# Designing a minibinder against an MqsA family antitoxin

The target is a type II toxin-antitoxin system antitoxin of the MqsA family, from Peptostreptococcaceae.

Target sequence: MSIEKRKIYCSKCNENVEYLIINEVKEEYKNVIVNVEQNIGICSQCKERLYVTELEEANLDRLYTKYRELTGIVSPKDIIEFREKYNISQRELVAILDWGKMTINRYERGSLPNQSHSEILKLIISNENYFREKVKDAYKMGRITEKIYNLNKS

Starting minibinder: NEEAFEEFERVLDEAIEDVSEEEEEENEDLRSLRAGFEKVKKSGSLPKLHKLLLSTLGSAIDKYLIIRLFKIVQEAVEAEAAQ

A model of the two together, with the target as the first chain:
């Protein structure tokens, strides 16, 4: 346990305070045994948990990296490389897949896809015919333009 | 404050729209957060908004979303303190 000199606002104390870092292990996440390190900030005065952005970002990176490693959830890099291969935007991809307009953006920024979305993404990445059927269906349903359809049907 | 609540609402509503219907626990927790947000929005209280977010740390809500929402609130708290 260590004290950091940088101060963070503590709403219980109503002032900027120094915080202590507690190291813990998160054993399980979404029914998967992950055993990842977590660093938790607490107020040095009242001991309430503080939200320390850099600690929480590092905690997230460790957790999500391990979770993807153990479960095979598609990575942001895999999605980015796929879009570049077919020269399509995030908006075009969600239109092809009939997903929310920010869904691919969120995944590329690091949000975890659910298992269903991850499997669909892995299939379009690994199976060109599957992807082309998705493009064909999206065009038939009016979700993408003929220009995009023609670029990706062959 | 008003900008922070509007940005929070926009980010939260985007996430609610984008989460698969199959994610029942996450969707339930997002609805609960959205309902809590409406109550806090009426008050305009950043401390209450911060406390509401702290309650989500053990939830099924995607942790990346939670971090984004905390950044919005933390920036607003710091800006208000600078006045």
């Amino acid at each position: 346990m260590s004290i950091e000199k940088r101060k963070i606002y503590c709403s219980k104390c109503n002032e900027n305070v120094e915080y202590l870092i507690i190291n813990e292990v998160k054993e399980e996440y979404k029914n998967v045994i992950v055993n990842v390190e977590q660093n938790i900030g607490i107020c040095s005065q009242c001991k309430e948990r503080l939200y320390v952005t850099e600690l929480e970002e590092a905690n997230l990176d460790r957790l999500y990296t391990k979770y993807r490693e153990l479960t095979g959830i598609v990575s942001p890099k895999d999605i980015i490389e796929f879009r570049e291969k077919y020269n399509i935007s995030q908006r075009e991809l969600v239109a092809i897949l009939d997903w929310g307009k920010m869904t691919i953006n969120r995944y590329e920024r690091g949000s975890l896809p659910n298992q269903s979305h991850s499997e669909i993404l892995k299939l379009i990445i690994s199976n060109e015919n599957y992807f082309r059927e998705k493009v064909k269906d999206a065009y038939k349903m009016g979700r993408i333009t003929e220009k995009i359809y023609n670029l990706n049907k062959s | 404050n008003e900008e922070a609540f509007e940005e929070f609402e926009r980010v939260l509503d985007e996430a609610i729209e984008d989460v698969s219907e199959e994610e029942e626990e996450e969707n339930e927790d997002l609805r609960s957060l959205r309902a809590g947000f409406e109550k806090v929005k009426k008050s305009g209280s950043l401390p209450k908004l911060h406390k509401l977010l702290l309650s989500t740390l053990g939830s099924a809500i995607d942790k990346y979303l939670i971090i984004r929402l905390f950044k919005i609130v933390q920036e607003a708290v710091e800006a208000e303190a600078a006045q």

All structures and binding outcomes here are computed predictions, and none comes from a laboratory measurement.

## Helix 4 and the loop before it

The first variant combines D62K in a binder loop with K63M, I67K and R68Y in helix 4, and scores below the starting design. Binder Asp62 had hydrogen-bonded to target Tyr64, Ser111 and Leu112, whereas lysine only grazes Ser111. Binder Lys67 gives up isoleucine's contact with target Leu60, and the salt bridge from binder Lys71 to target Glu57 disappears. Any of these losses could matter. The starting design remains the parent, the best design so far, from which each variant is made.

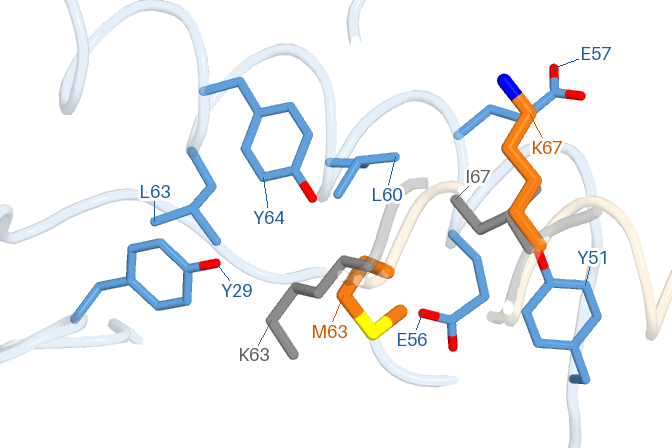
K63M and I67K near target Glu57, Leu60 and Tyr64, with old side chains gray, new ones orange and target residues blue. Throughout, dashed lines are the polar contacts of just the one model drawn; the text follows the consensus of the predictions, so the two can differ.

K63W alone leaves predicted binding about the same. Like lysine, tryptophan lies against target Leu60 and Tyr64, and its backbone keeps the hydrogen bond to that tyrosine. The large ring appears to add little, so lysine stays.

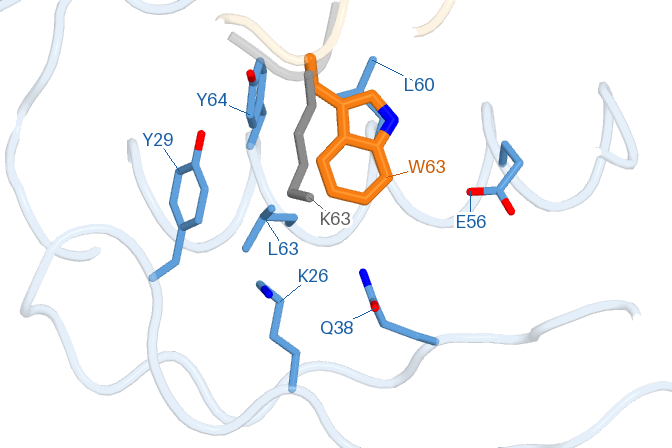
K63W beside target Tyr29, Leu60, Leu63 and Tyr64.

Y64F, also in helix 4, is predicted to boost binding greatly. Without its hydroxyl, the ring still meets target Leu60, Gly110 and Ser111 but trades Arg109 for the target's own Tyr64, a plausible partner for a nonpolar ring. Distant gains may contribute too: binder Asp18 and Glu23 form hydrogen bonds to the target's Lys101 backbone and Asn114, respectively. This variant becomes the parent.

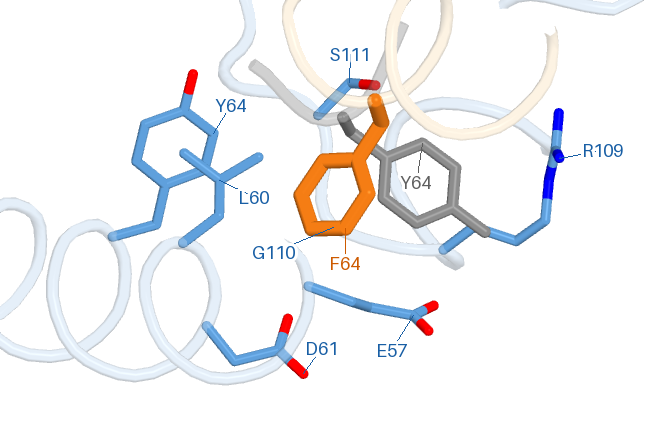
Y64F among target Leu60, Tyr64, Arg109, Gly110 and Ser111.

I67V, a turn further along, is predicted to diminish binding and is set aside. Isoleucine reaches target Glu57 and Leu60, while valine, a carbon smaller, reaches only Glu57. Binder Phe64 also parts from target Tyr64, so thinner hydrophobic packing may be the cost.

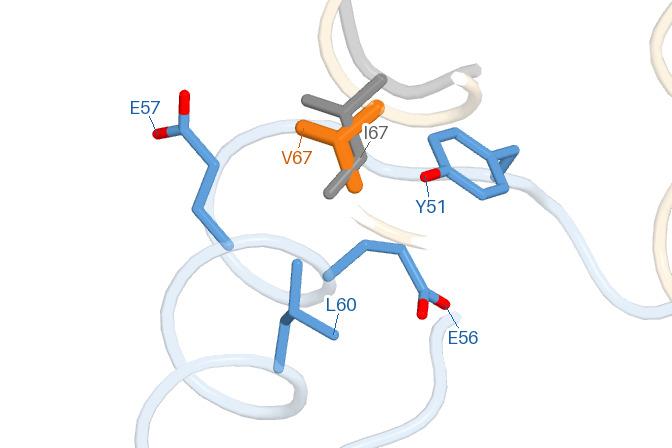
I67V facing target Glu57 and Leu60.

Combining K63L, F70Y, V77E and A81F along helix 4 gives a much poorer predicted binder, and the parent stands. Each new side chain still touches the target, and Phe81 extends beyond target Tyr9 to Glu15 and Asn16. However, binder Glu77 places a charge against Tyr9 where valine offered a nonpolar surface, and binder His50 loses that ring. Either change could be responsible.

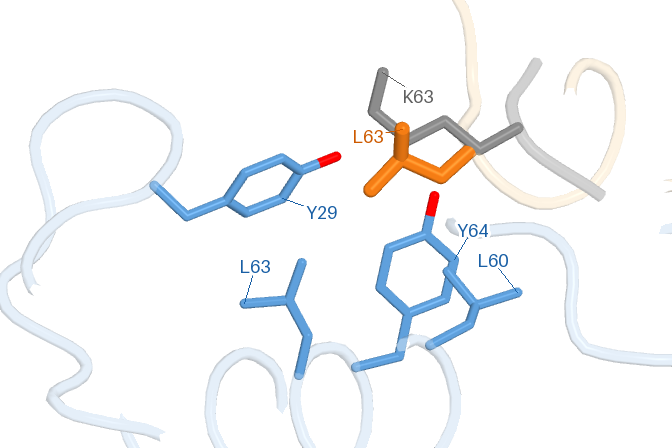
K63L next to target Tyr29, Leu60, Leu63 and Tyr64.

## Helix 1 and its following loop

With D18E in helix 1 and E23K in the next loop, the design scores far below the parent, and neither is kept. Binder Asp18 hydrogen-bonds to the backbone of target Lys101 and Met102 and forms a salt bridge with Arg106. Glutamate retains only Met102, suggesting that length matters as well as charge. Binder Lys23 also loses glutamate's hydrogen bond to target Asn114, so the blame cannot be assigned to either alone.

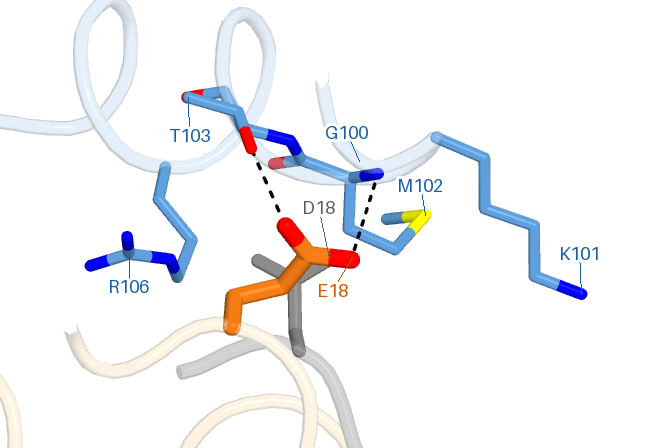
D18E beside target Lys101, Met102, Thr103 and Arg106.

## The face formed by helices 3 and 4

L54N in helix 3, with K63F, F64G and F70E in helix 4, is predicted to impair binding severely. Glycine removes the ring that rested among target Leu60, Tyr64, Gly110 and Ser111, and it tends to destabilize helices. Binder Glu70 meanwhile sets a charge against target Tyr51. Lost aromatic packing is a likely cause, and the variant is dropped.

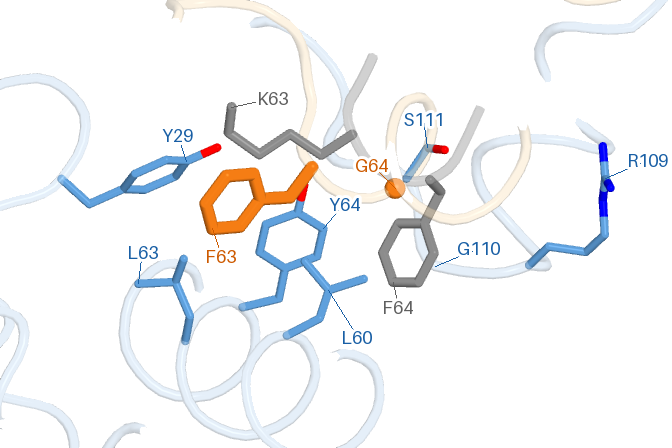
F64G and K63F near target Leu60, Leu63, Tyr64 and Gly110.

Q74D and E78H, late in helix 4, score level with the parent and are not adopted. Binder Glu78 had a salt bridge to target Arg6 and contacts with Ile8, Tyr9 and Asn16, yet histidine makes no lasting contact. Binder Asp74 only brushes target Ile8, where glutamine had rested. The contacts do not explain why these losses cost so little.

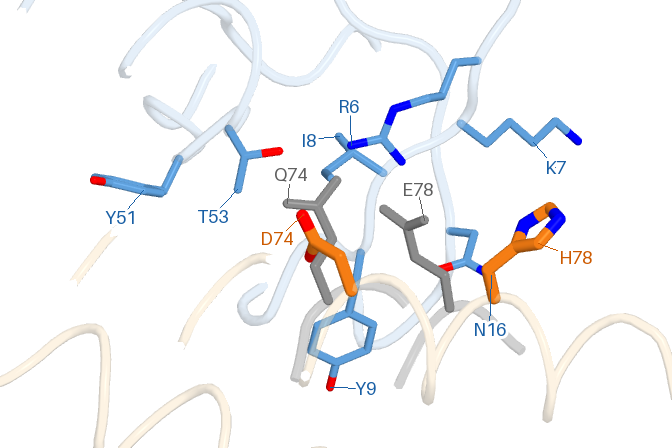
E78H and Q74D near target Arg6, Ile8, Tyr9 and Asn16.

I67V returns alongside A81V, near the end of helix 4, and the pair is predicted to improve binding. Val67 again loses target Leu60. Alanine at binder position 81 touched only target Tyr9, whereas valine also reaches Glu15 and Asn16. Since I67V alone scored below this same parent, the gain points to A81V, probably through fuller coverage of the target's strands. Both replacements pass into the new parent.

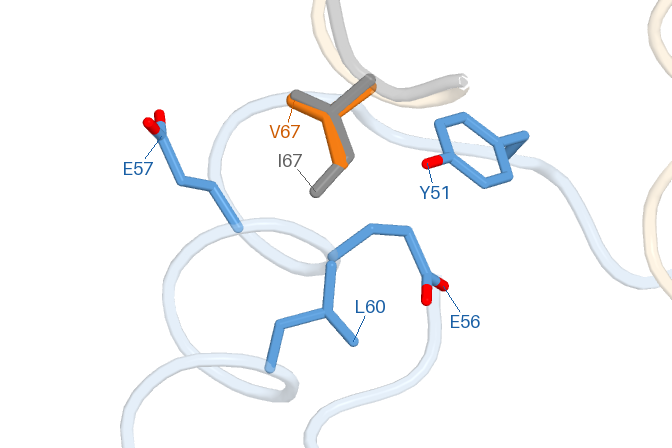
I67V with target Tyr51, Glu56, Glu57 and Leu60.

V19A in the loop after helix 1 and L54F in helix 3 make no appreciable difference to predicted binding, and the parent is retained. Phenylalanine settles against target Tyr51, which leucine only skimmed. Alanine loses a faint contact with target Arg106, and binder Asp18 loses its salt bridge there, so gain and loss may cancel.

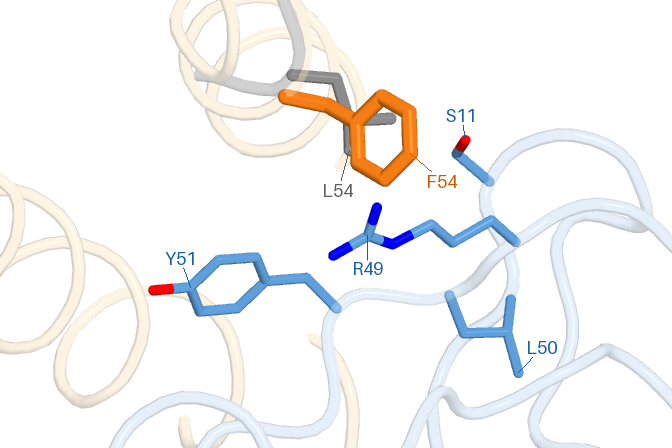
L54F near target Ser11, Arg49 and Tyr51.

A variant with K51Q in helix 3 and E78I in helix 4 is predicted to bind far more weakly and is discarded. Binder position 51 stays at the fringe of target Ser11. Ile78 keeps contact with target Ile8 but cannot make glutamate's salt bridge to Arg6 or its hydrogen bond to the Tyr9 backbone. That is at best a partial explanation, because the His78 variant lost these too without a penalty.

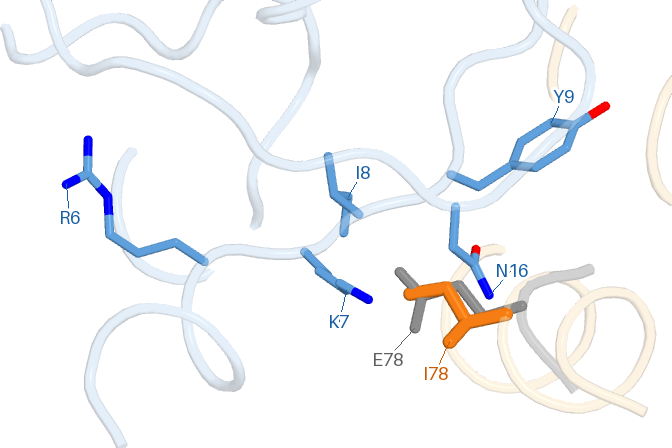
E78I opposite target Arg6, Ile8, Tyr9 and Asn16.

F70R, midway along helix 4, is on its own predicted to diminish binding sharply. Arginine still lies against target Tyr51, but binder Leu57 loses that ring, and binder Glu14 loses target Met102. A flexible, charged side chain probably substitutes poorly in the hydrophobic cluster around Tyr51. Phenylalanine stays.

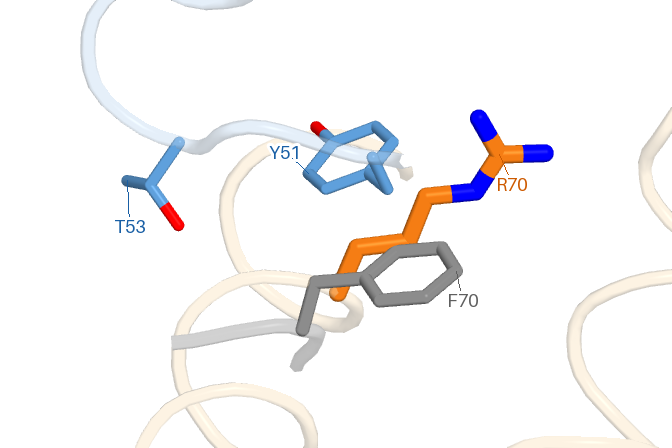
F70R beside target Tyr51 and Thr53.

H50M and K51S in helix 3 together score far below the parent and are left behind. Histidine had leaned on target Tyr9 and lysine had grazed target Ser11, while neither new residue holds a contact. Binder Gln74 and Glu78 also stop packing against target Ile8, which suggests a looser fit along this strand.

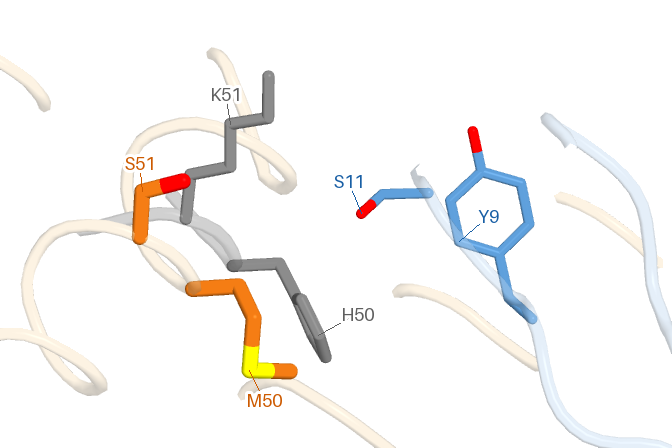
H50M and K51S near target Tyr9 and Ser11.

The loop replacement E23D, with F64P, K71R and E78T in helix 4, leaves predicted binding essentially unchanged, and the parent stays. Proline keeps phenylalanine's contacts with target Leu60, Tyr64 and Gly110, and is often tolerated near the start of a helix. Arginine preserves the salt bridge to target Glu57, and threonine keeps hydrogen bonds with target Tyr9 and Asn16. These may suffice even though the links to target Arg6 and Asn114 go.

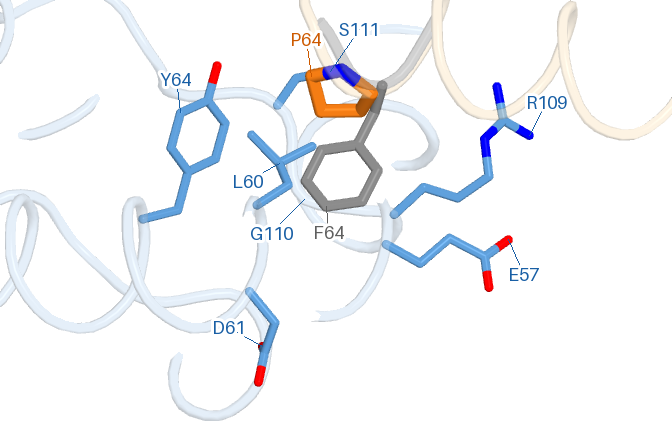
F64P among target Leu60, Tyr64 and Gly110.

K51L and T56A in helix 3, plus Q74N and V77A in helix 4, yield a far poorer predicted binder, which is not kept. Binder Asn74 still hydrogen-bonds to the target's Tyr51 backbone but no longer reaches Ile8, and Ala77 offers target Tyr9 less surface than valine. Neither helix 3 replacement engages the target. Such modest changes do not fully account for so large a drop.

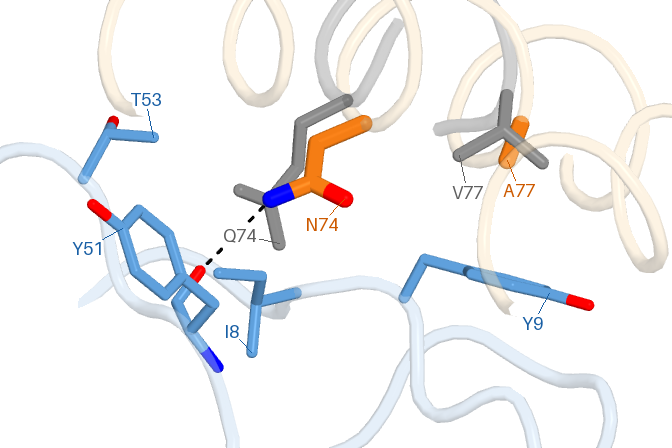
Q74N and V77A near target Ile8, Tyr9 and Tyr51.

Pairing K71R with E78K in helix 4 is predicted to impair binding greatly, so the parent continues. Arginine again keeps lysine's contacts with target Thr53 and Glu57, but Lys78 loses all those of glutamate. Because the His78 and Thr78 variants were tolerated, repulsion from target Arg6 is a more plausible cause than the missing salt bridge alone. Binder Asp18 also loses hydrogen bonds to the target backbone.

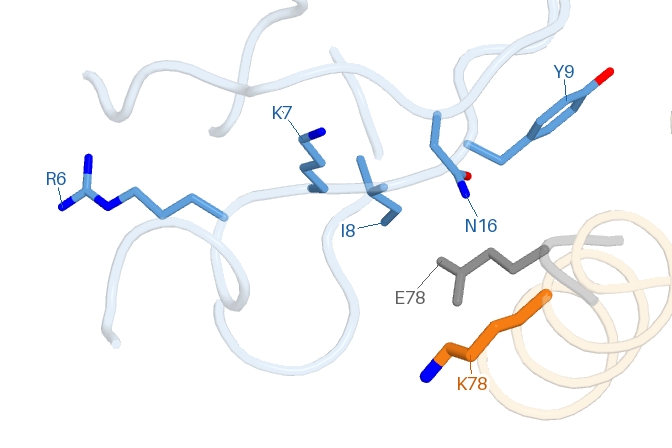
E78K opposite target Arg6, Lys7, Tyr9 and Asn16.

## The loops and the ends of helix 4

D62L, in the loop before helix 4, scores far below the parent. Aspartate hydrogen-bonds to target Ser111, whereas leucine cannot and only skims Ser111 and Arg106. Binder Glu14 and Asp18 lose contacts as well. This polar, positively charged spot seems to suit a small acid, and aspartate is retained.

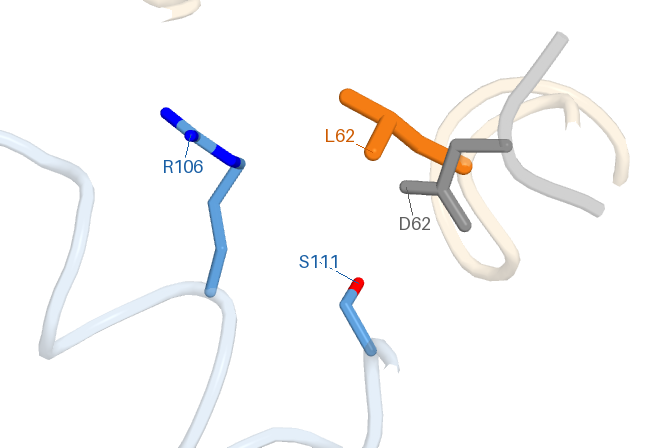
D62L beside target Arg106 and Ser111.

A variant carrying N1S at the amino terminus, E23D in a loop, L46A in helix 3 and F64Y in helix 4 is predicted to bind more tightly and becomes the parent. The restored tyrosine keeps phenylalanine's contacts, touches target Ser111, and hydrogen-bonds to the side chain and backbone of target Asp61. Binder Asp23 holds the hydrogen bond to target Asn114, while Ser1 and Ala46 have no lasting target contact.

The bonds to Asp61 were absent from the starting design, which may explain why removing this hydroxyl was favored earlier. Still, no variant separates the tyrosine's effect here from those of its companions.

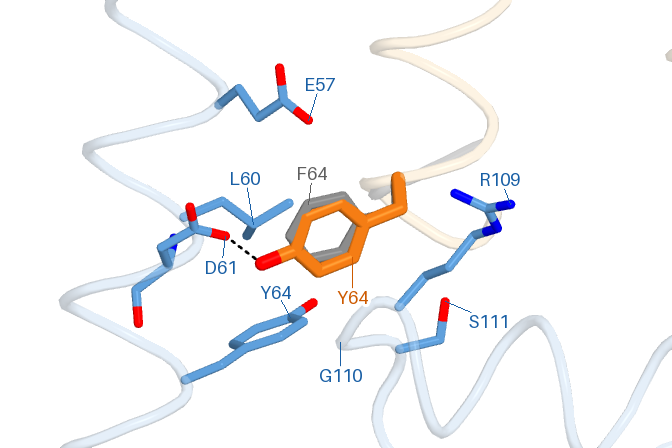
F64Y among target Leu60, Asp61, Tyr64, Gly110 and Ser111.

A82F, at the tip of helix 4, is predicted to diminish binding steeply and is rejected. The ring presses against target Asn16, which alanine scarcely reached, but binder Glu78 loses its backbone hydrogen bond to Asn16 and its salt bridge to target Arg6. The added bulk may displace this end of the helix.

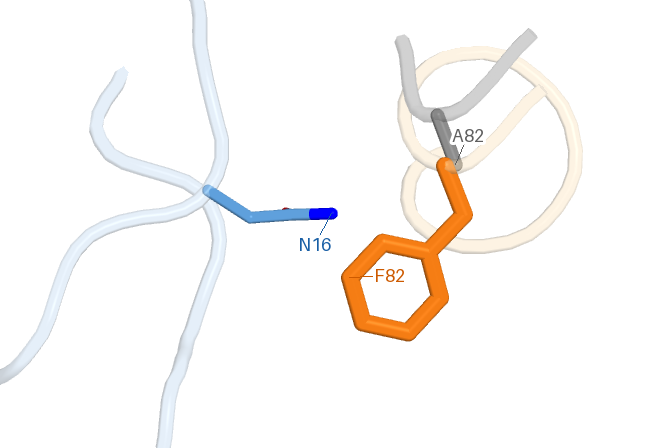
A82F next to target Asn16.

## The interface as a whole

The best design carries N1S, E23D, L46A, I67V and A81V, with binder position 64 back at tyrosine. It scores far above the starting design, and its interface is predicted with confidence.

Best design: SEEAFEEFERVLDEAIEDVSEEDEEENEDLRSLRAGFEKVKKSGSAPKLHKLLLSTLGSAIDKYLIVRLFKIVQEAVEAEVAQ

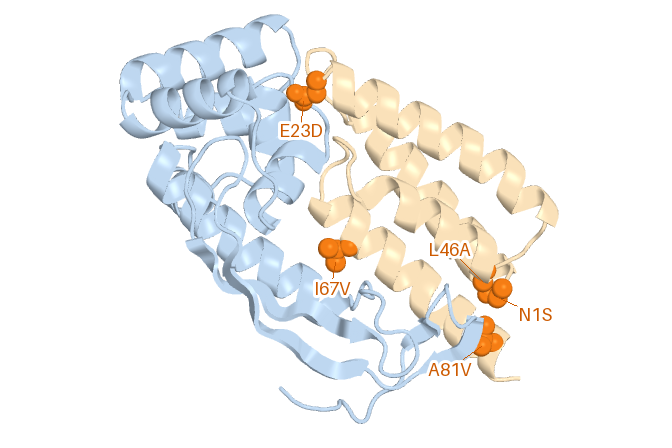
The final complex, with the target pale blue, the binder pale orange and side chains that differ from the start as orange spheres.

The predictions favor nonpolar contact along helix 4, supported by helix 3. Binder position 64 suits a ring against target Leu60, Tyr64 and Gly110: phenylalanine, or tyrosine where it can reach Asp61, with proline tolerated in one combination. Target Tyr51 is best met by binder Phe70 alongside Leu57. Target Tyr9 is covered by binder His50, Val77 and Val81, and valine is favored over alanine at position 81.

Around these patches, the predictions favor complementary polar groups. Short acids at binder positions 18 and 62 pair with target Arg106, the first also engaging the backbone from Lys101 to Thr103 and the second Ser111. A positive side chain at binder position 71 meets target Glu57, and binder Glu22 and Asp23 hydrogen-bond to target Asn114. Binder Glu78 pairs with target Arg6, although some variants manage without it.

The clearest things to avoid, each predicted to impair binding by itself, are leucine at binder position 62, arginine at 70 and phenylalanine at 82. Shortening Ile67 is also unfavorable alone, even though the best design carries valine there. Glutamate at 18, glycine at 64 and lysine or isoleucine at 78 are suspect, but that evidence comes only from combined replacements.